The target was a DUF956 family protein from Atopobiaceae: MIAPRTSRALNAQTELTTRGNLLQGPLPRPGTWELGETGIDFVPEDPARGRTQVRWEDVDEVRCDIVREHVRSLTVETVTGERAVMIAADSLGVLRTIAAHVGRDRLVDVNAAG

The starting binder was an antibody Fv: VH: QVQLQESGPGLVKPSETLSLTCTVSGFFDILYSWHWVRQAPGKGLEWLGVIFFSGVTHYNTPFTSRLTISVDTSKNQFSLKLSSVTAADTAVYYCARFYGSAFDHWGQGTLVTVSS VL: EIVLTQSPDFQSVTPKEKVTITCRASQSVSSYLHWYQQKPDQSPKLLIKHASTLESGIPSRFSGSGSGTDFTLTINSLEAEDAATYYCQQSYSGPLTFGQGTKLEIK

The two are predicted to dock like this:
């Protein structure tokens, strides 16, 4: 689980904004996903919580939970083993944006056979 | 306004599957999660599990082998199936909406009795 | 798993008196502790979220305080309609857990 660290924006140029949740197991943290030139920036609805941020350079693997062409969640794992579980209204846009920045080789469909 | 209503059989035989549906009237949005909580007669509240709008589920540890929660967003419904029931599963079953940090809306509850 | 222990389990109280119910968590839950009221044969109703924030439509005689491991629900002038069981619940980490409940009855 990537700990909230700051109130400052990660990206100077946002490429995609979508509503969603950062999941902590069964616990949804509602807010807004902002993806941009520097990385993934989760802006929580609760202003008492800090932003959860992952720089593109720190992404090791993205596990994609896809069932019948529907993206249920995306799990971003960092090079230090920390994880962020993403649910997004524009889940295909998020997936596409991540792929453009980290390359398709880092994306794994966790439900693919074999 | 959001309202939740449980429906399903009130009597289930031991070893069979308990099946309930929660129908949600009002806004059914990605920011909410949908939970089942039960309460055995005279006892406290026990969280069973959650399903998110996207279909992601999490189940409380004692139920991982027996519980399935599913969602049909086209019908604004989510459901519970609990297999291999015993008398210990007799309880009032509530569906509930979770937003932010708390359960802000609850169904009226439905009593399910497990009896021969 | 975070265990929530409420005190007392049961209390018989006189109308107009101040009632205090406590909830102790087995580890810190920060401010992610919430209180519910359940009247006989009814579903739970959210009273207080985030330790101290009163939910819309809840009478101001209800208040909450605390953070970390020790939390308190207070009813400042008890009314007959407040006879119910009260539960605390944490949303700091999964699984979601409830306290065992505190039943209030009117003398």
């Amino acid at each position: 689980m990537i700990a909230p660290r700051t109130s400052r924006a990660l990206n100077a140029q946002t490429e995609l904004t979508t509503r969603g949740n950062l999941l902590q197991g069964p616990l949804p943290r509602p807010g807004t996903w902002e993806l941009g030139e520097t990385g993934i920036d989760f802006v929580p609805e609760d202003p008492a919580r800090g932003r959860t941020q992952v720089r593109w350079e720190d992404v090791d693997e993205v596990r994609c939970d896809i069932v019948r062409e529907h993206v249920r969640s995306l799990t971003v794992e960092t090079v230090t083993g920390e994880r962020a579980v993403m649910i997004a209204a524009d889940s295909l846009g998020v997936l596409r944006t991540i792929a453009a920045h980290v390359g398709r080789d880092r994306l794994v469909d966790v439900n693919a056979a074999g | 306004q959001v309202q939740l209503q449980e429906s399903g059989p009130g009597l289930v035989k031991p070893s069979e599957t308990l099946s309930l549906t929660c129908t949600v009237s009002g806004f059914f949005d990605i920011l909410y999660s949908w939970h089942w909580v039960r309460q055995a007669p005279g006892k406290g509240l026990e969280w069973l599990g959650v399903i998110f709008f996207s279909g992601v589920t999490h189940y409380n540890t004692p139920f991982t082998s027996r519980l399935t929660i599913s969602v049909d967003t086209s019908k604004n419904q989510f459901s519970l199936k609990l297999s291999s029931v015993t008398a210990a599963d007799t309880a009032v079953y509530y569906c509930a909406r979770f937003y932010g940090s708390a359960f802000d809306h609850w169904g009226q509850g439905t009593l399910v009795t497990v009896s021969s | 798993e975070i265990v929530l222990t409420q005190s007392p389990d049961f209390q018989s109280v006189t109308p107009k008196e101040k009632v205090t119910i406590t909830c102790r968590a087995s580890q810190s839950v920060s401010s992610y502790l919430h209180w519910y009221q359940q009247k006989p044969d009814q579903s739970p109703k959210l009273l207080i979220k985030h330790a101290s924030t009163l939910e819309s439509g809840i009478p101001s005689r209800f208040s909450g305080s605390g953070s970390g491991t020790d939390f308190t629900l207070t009813i400042n002038s008890l009314e007959a309609e407040d006879a119910a069981t009260y539960y605390c619940q944490q949303s700091y980490s999964g699984p979601l857990t409830f306290g065992q409940g505190t039943k209030l009855e009117i003398k």

The site took in the target's stretch from Arg19 to Gly31, rich in proline, glycine and leucine, along with Glu45, Arg49 and residues around Arg72 and Ile87. The heavy chain (HC) covered most of it: CDR-H2 lay against target Leu23, Pro26, Pro28 and Ile87, CDR-H1 met Arg19 and Asn21, and CDR-H3 reached Pro28, Pro30 and Glu45. The light chain (LC) contacted target Leu27, Arg29 and Arg49. Residues are numbered sequentially along each chain, not by an antibody scheme.

All structures were computer models, and every effect on binding was predicted from them rather than measured. Each design carried one swap and was compared with the incumbent, the best design up to that point.

Introducing HC F98W into the starting binder greatly decreased its predicted affinity. HC Phe98, in CDR-H3, had rested against target Pro28. With tryptophan there, the complex could not be modelled reliably, so the loss could not be traced to any particular contact. The starting binder remained the incumbent.

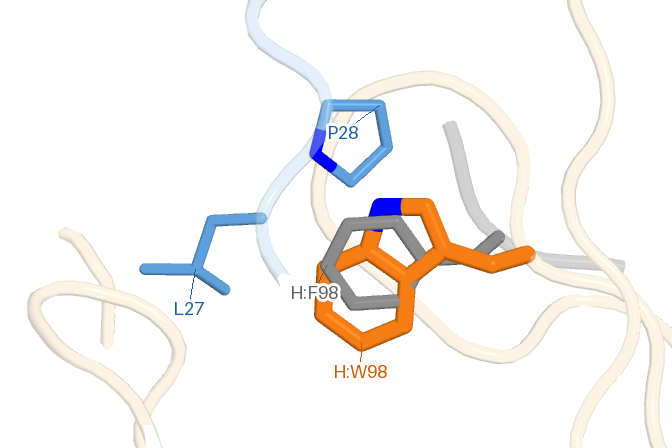
HC F98W beside target Leu27 and Pro28, with the old side chain in gray, the new one in orange and target residues in blue. The close-ups each come from a single predicted structure, whose polar contacts are dashed; only those that persist from model to model count as bonds in the text.

HC S101D, set against the incumbent, was predicted to bind far more strongly. The CDR-H3 serine had only grazed target Arg29, whereas aspartate formed salt bridges with both Arg29 and Arg49. It also came near the like charge of target Asp46, but pairing a carboxylate with the arginines apparently outweighed that repulsion. This design became the incumbent.

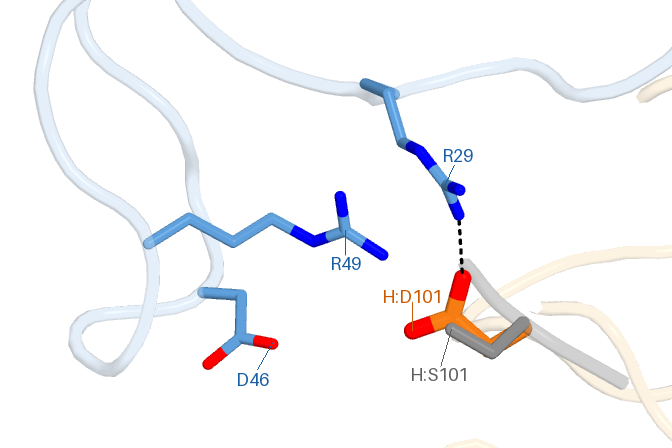
HC S101D with target Arg29, Asp46 and Arg49.

Predicted affinity for HC F98W, now made alongside HC Asp101, was essentially unaltered. The larger ring kept the contact with target Pro28 and extended to Leu27. The salt bridges of HC Asp101 may have steadied the complex enough to accommodate tryptophan, but the added packing brought no clear benefit, and phenylalanine stayed.

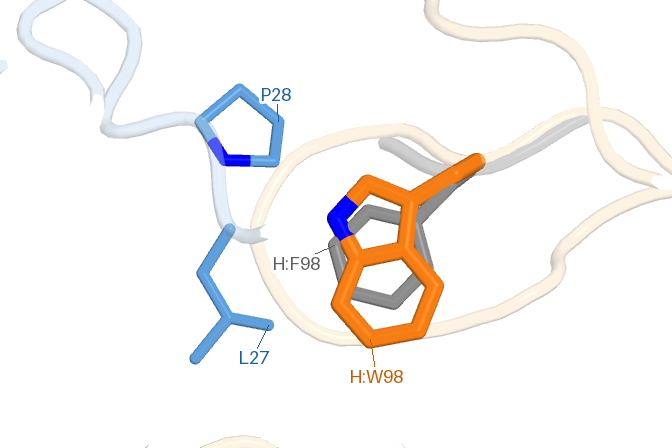
HC F98W near target Leu27 and Pro28.

Introducing LC Y32E left the computed affinity about where it was. The CDR-L1 tyrosine had lain against target Arg49 and hydrogen-bonded to it, and glutamate replaced those contacts with a salt bridge. The exchange seemed an even one, perhaps because the arginine already had an acidic partner in HC Asp101. The swap was not kept.

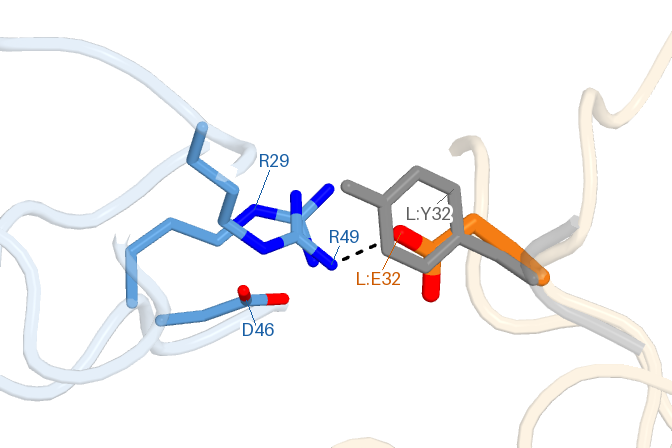
LC Y32E with target Arg29, Asp46 and Arg49.

HC Y99H and the incumbent were predicted to be roughly equivalent. HC Tyr99, in CDR-H3, had packed against target Pro30 and made a hydrogen bond to Glu45. Histidine gave up the packing but preserved the bond, which suggested that the polar contact was the more important one. The incumbent kept its tyrosine.

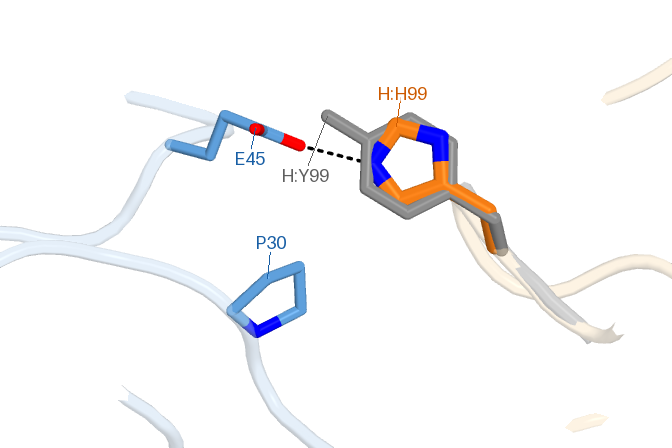
HC Y99H beside target Pro30 and Glu45.

Modelled affinity for HC Y99L was severely compromised. Leucine held no lasting contact with either target Pro30 or Glu45, and its side chain had no means of hydrogen bonding. Elsewhere, HC Leu31 came away from target Gly20, while HC Asp101 no longer sat near target Asp46. Any relief from that repulsion was apparently too small to cover the losses, and the swap was dropped.

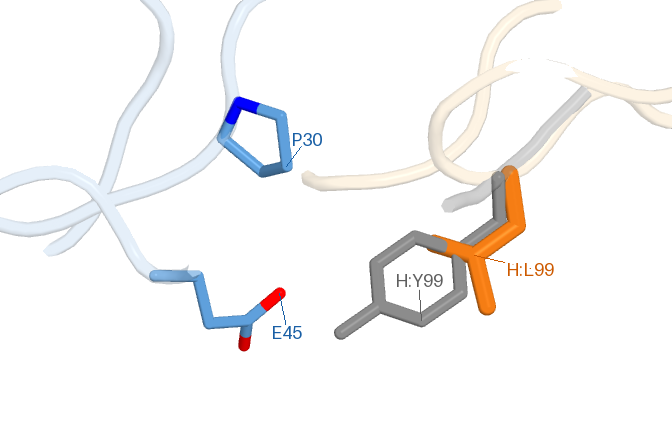
HC Y99L beside target Pro30 and Glu45.

Introducing HC F28S increased the predicted affinity. Neither phenylalanine nor serine at this CDR-H1 position touched the target consistently, so the contacts did not explain the gain. An indirect effect on the loop, which carried the contacting residues HC Asp29, Ile30 and Leu31, was one possibility. The swap joined HC S101D in a new incumbent.

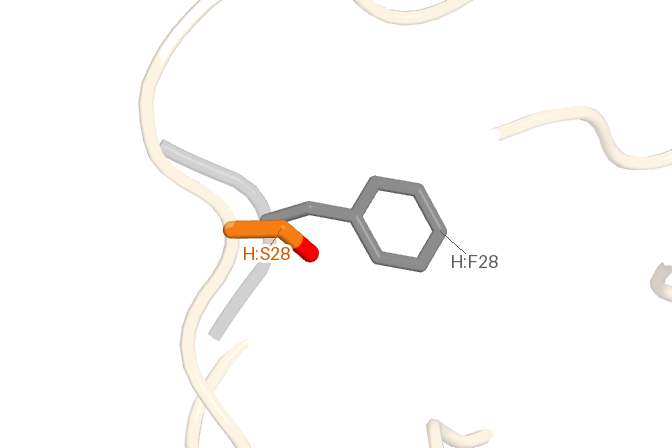
HC F28S, with no target residue near enough to be drawn.

Against that incumbent, HC G100S came out about equal in predicted binding. Although it lay between HC Tyr99 and Asp101 in CDR-H3, this position made no persistent contact as either glycine or serine. The loop seemed to have room for a small side chain without gaining from it, and glycine was retained.

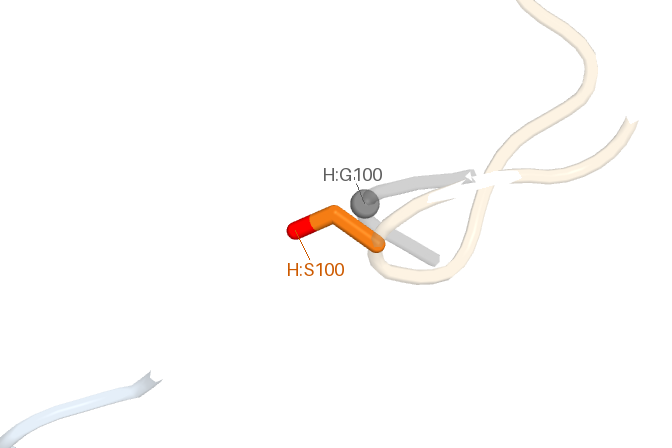
HC G100S, with no target residue close enough to appear.

Computed affinity for HC Y99E was sharply reduced. Tyrosine's contact with target Pro30 and its hydrogen bond to Glu45 both disappeared, and the new carboxylate sat close to that same glutamate. A backbone hydrogen bond from LC Tyr92 to target Arg29 was lost as well. Replacing a hydrogen-bond donor with a repelling charge was the likely cause, in keeping with the histidine and leucine results. The incumbent stood.

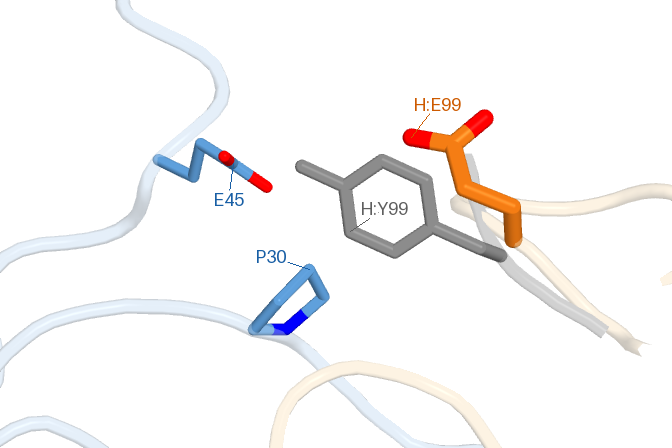
HC Y99E beside target Pro30 and Glu45.

Introducing HC F52W greatly decreased the expected affinity. HC Phe52, in CDR-H2, had nestled among target Leu23, Pro28 and Ile87. Tryptophan kept all of those contacts and added Pro26, so the contacts alone did not account for the drop. The bulkier ring may have fitted this hydrophobic patch only with strain. Phenylalanine stayed.

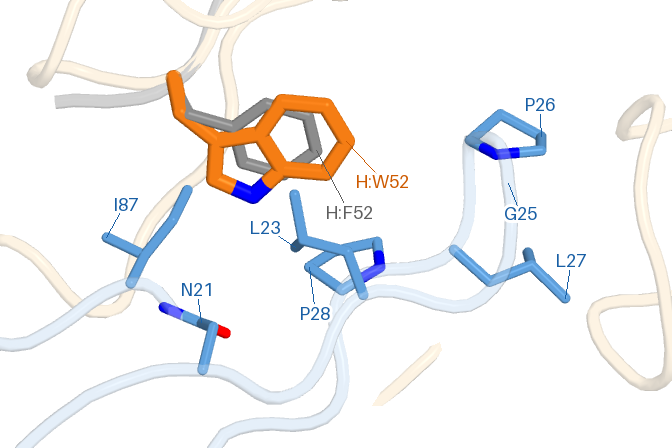
HC F52W among target Leu23, Pro26, Pro28 and Ile87.

HC F53L was predicted to bind more strongly than the incumbent. This CDR-H2 position had no stable contact with the target before or after the swap, leaving the gain without a direct explanation. A smaller side chain might have helped its neighbours, HC Phe52 and Ser54, settle against the target. The swap was carried forward with HC S101D and F28S.

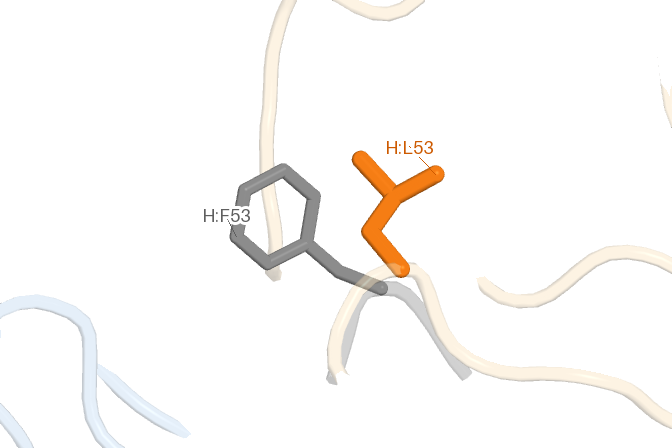
HC F53L, with no target residue within drawing range.

Predicted affinity for HC H58F was little altered. The CDR-H2 histidine had leaned on target Gly25 and Pro26 and hydrogen-bonded to the Gly25 backbone. Phenylalanine kept the packing and reached target Leu23, but it could not make that bond, and the backbone hydrogen bond from HC Ile30 to target Asn21 also went. Extra nonpolar contact plausibly offset the polar losses. The swap was not adopted.

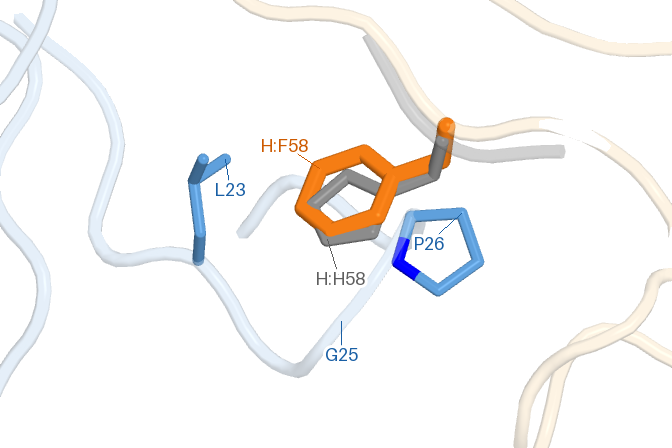
HC H58F with target Leu23, Gly25 and Pro26.

Introducing HC L31D caused a large fall in modelled affinity. In the incumbent, this CDR-H1 leucine lay against target Arg19, Gly20 and Pro30, with a backbone hydrogen bond to Asn21. Aspartate still touched Pro30 and formed a salt bridge with Arg19, but it lost Gly20 and Asn21 and brought its charge close to target Glu45. Meanwhile HC Asp29 lost its own bridge to target Arg19, and HC Tyr99 came off target Pro30. The new acid seemed merely to take over an existing pairing while disturbing its surroundings, and leucine was kept.

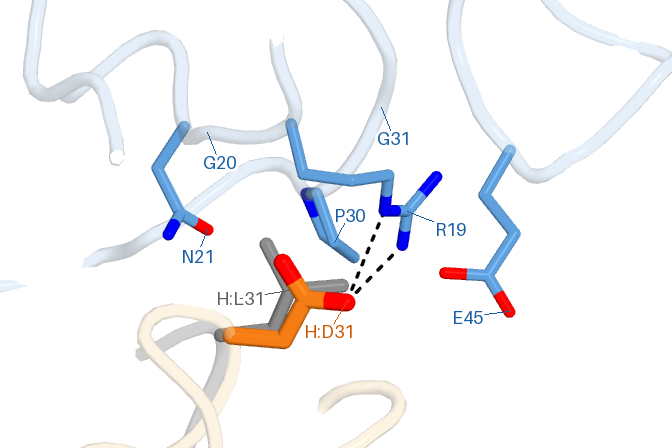
HC L31D among target Arg19, Gly20, Asn21, Pro30 and Glu45.

LC S93T was on a par with the incumbent in predicted binding. Serine and threonine at this CDR-L3 position each just brushed target Leu27, so the added methyl group appeared to find little to press against. The incumbent was unchanged.

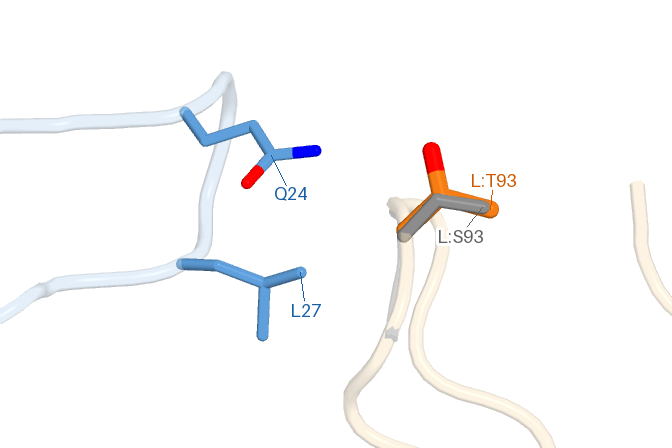
LC S93T near target Gln24 and Leu27.

Expected affinity for HC D29W was heavily compromised. The CDR-H1 aspartate had formed a salt bridge with target Arg19, whereas tryptophan made only glancing contact with Arg19 and Glu45. The likely cost was a charge pair given up with almost no packing in return. Aspartate stayed.

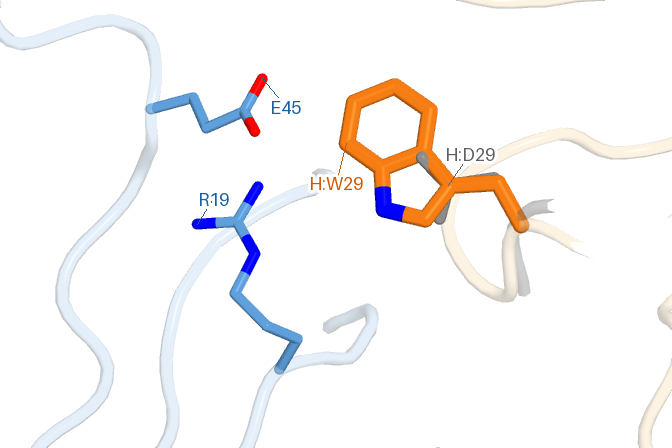
HC D29W beside target Arg19 and Glu45.

Introducing HC F52L decreased the predicted affinity. Leucine still met target Ile87 but no longer reached Leu23 or Pro28. HC Ile30 also lost its backbone hydrogen bond to target Asn21, and HC Asp101 came close to the like charge of target Asp46. Taken with the tryptophan result, this suggested a patch suited to phenylalanine, which leucine underfilled and tryptophan crowded. The swap was set aside.

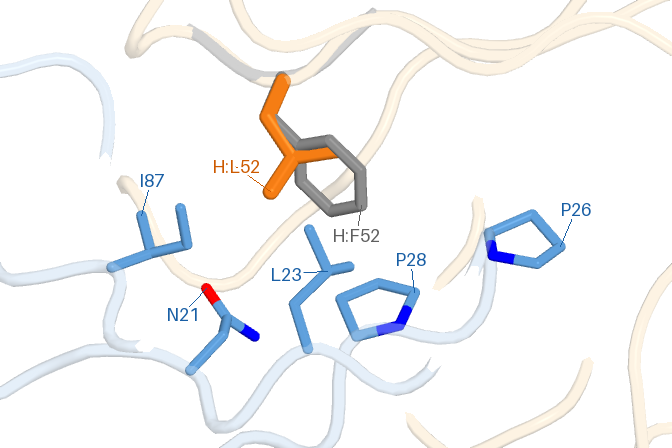
HC F52L among target Asn21, Leu23, Pro28 and Ile87.

The best design overall carried HC F28S, F53L and S101D. Its interface was modelled with confidence, and it was predicted to bind far more strongly than the starting binder.

Its sequence was: VH: QVQLQESGPGLVKPSETLSLTCTVSGFSDILYSWHWVRQAPGKGLEWLGVIFLSGVTHYNTPFTSRLTISVDTSKNQFSLKLSSVTAADTAVYYCARFYGDAFDHWGQGTLVTVSS VL: EIVLTQSPDFQSVTPKEKVTITCRASQSVSSYLHWYQQKPDQSPKLLIKHASTLESGIPSRFSGSGSGTDFTLTINSLEAEDAATYYCQQSYSGPLTFGQGTKLEIK

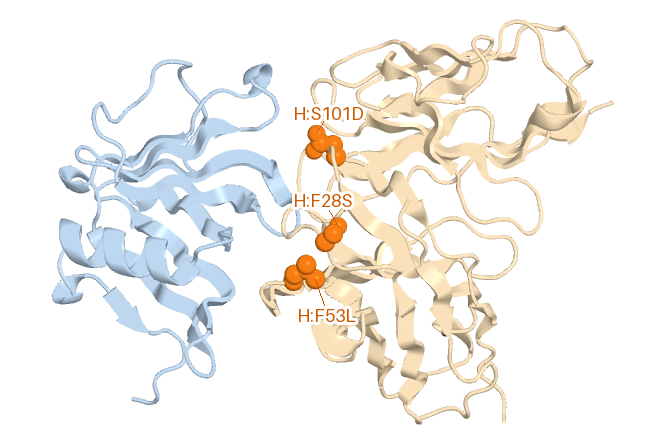
The whole final complex, with the target in pale blue, the binder in pale orange and the side chains from HC F28S, F53L and S101D as orange spheres.

The predictions favored a binder that fitted the target's proline-rich, hydrophobic surface closely and met the nearby arginines with well-placed acids. Aspartate at HC 101, paired with target Arg29 and Arg49, gave the largest gain, and aspartate at HC 29 was worth keeping for target Arg19. The nonpolar contacts were best served by phenylalanine at HC 52 and leucine at HC 31, while HC 99 called for a side chain able to donate a hydrogen bond to target Glu45, either tyrosine or histidine. HC Ile30, Trp47, Val50, Ser54 and Val56 and LC Leu96 also lined the interface but were never varied. Away from direct contact, serine at HC 28 and leucine at HC 53 were preferred to phenylalanine for reasons that remained unclear, and the swaps tried at HC 58, HC 100, LC 32 and LC 93 made little difference.

The predictions disfavored acids close to target Glu45, at HC 31 or HC 99, and leucine in place of the rings at HC 52 or HC 99. They also gave no reward for tryptophan, which was costly at HC 29 and HC 52 and at best neutral at HC 98.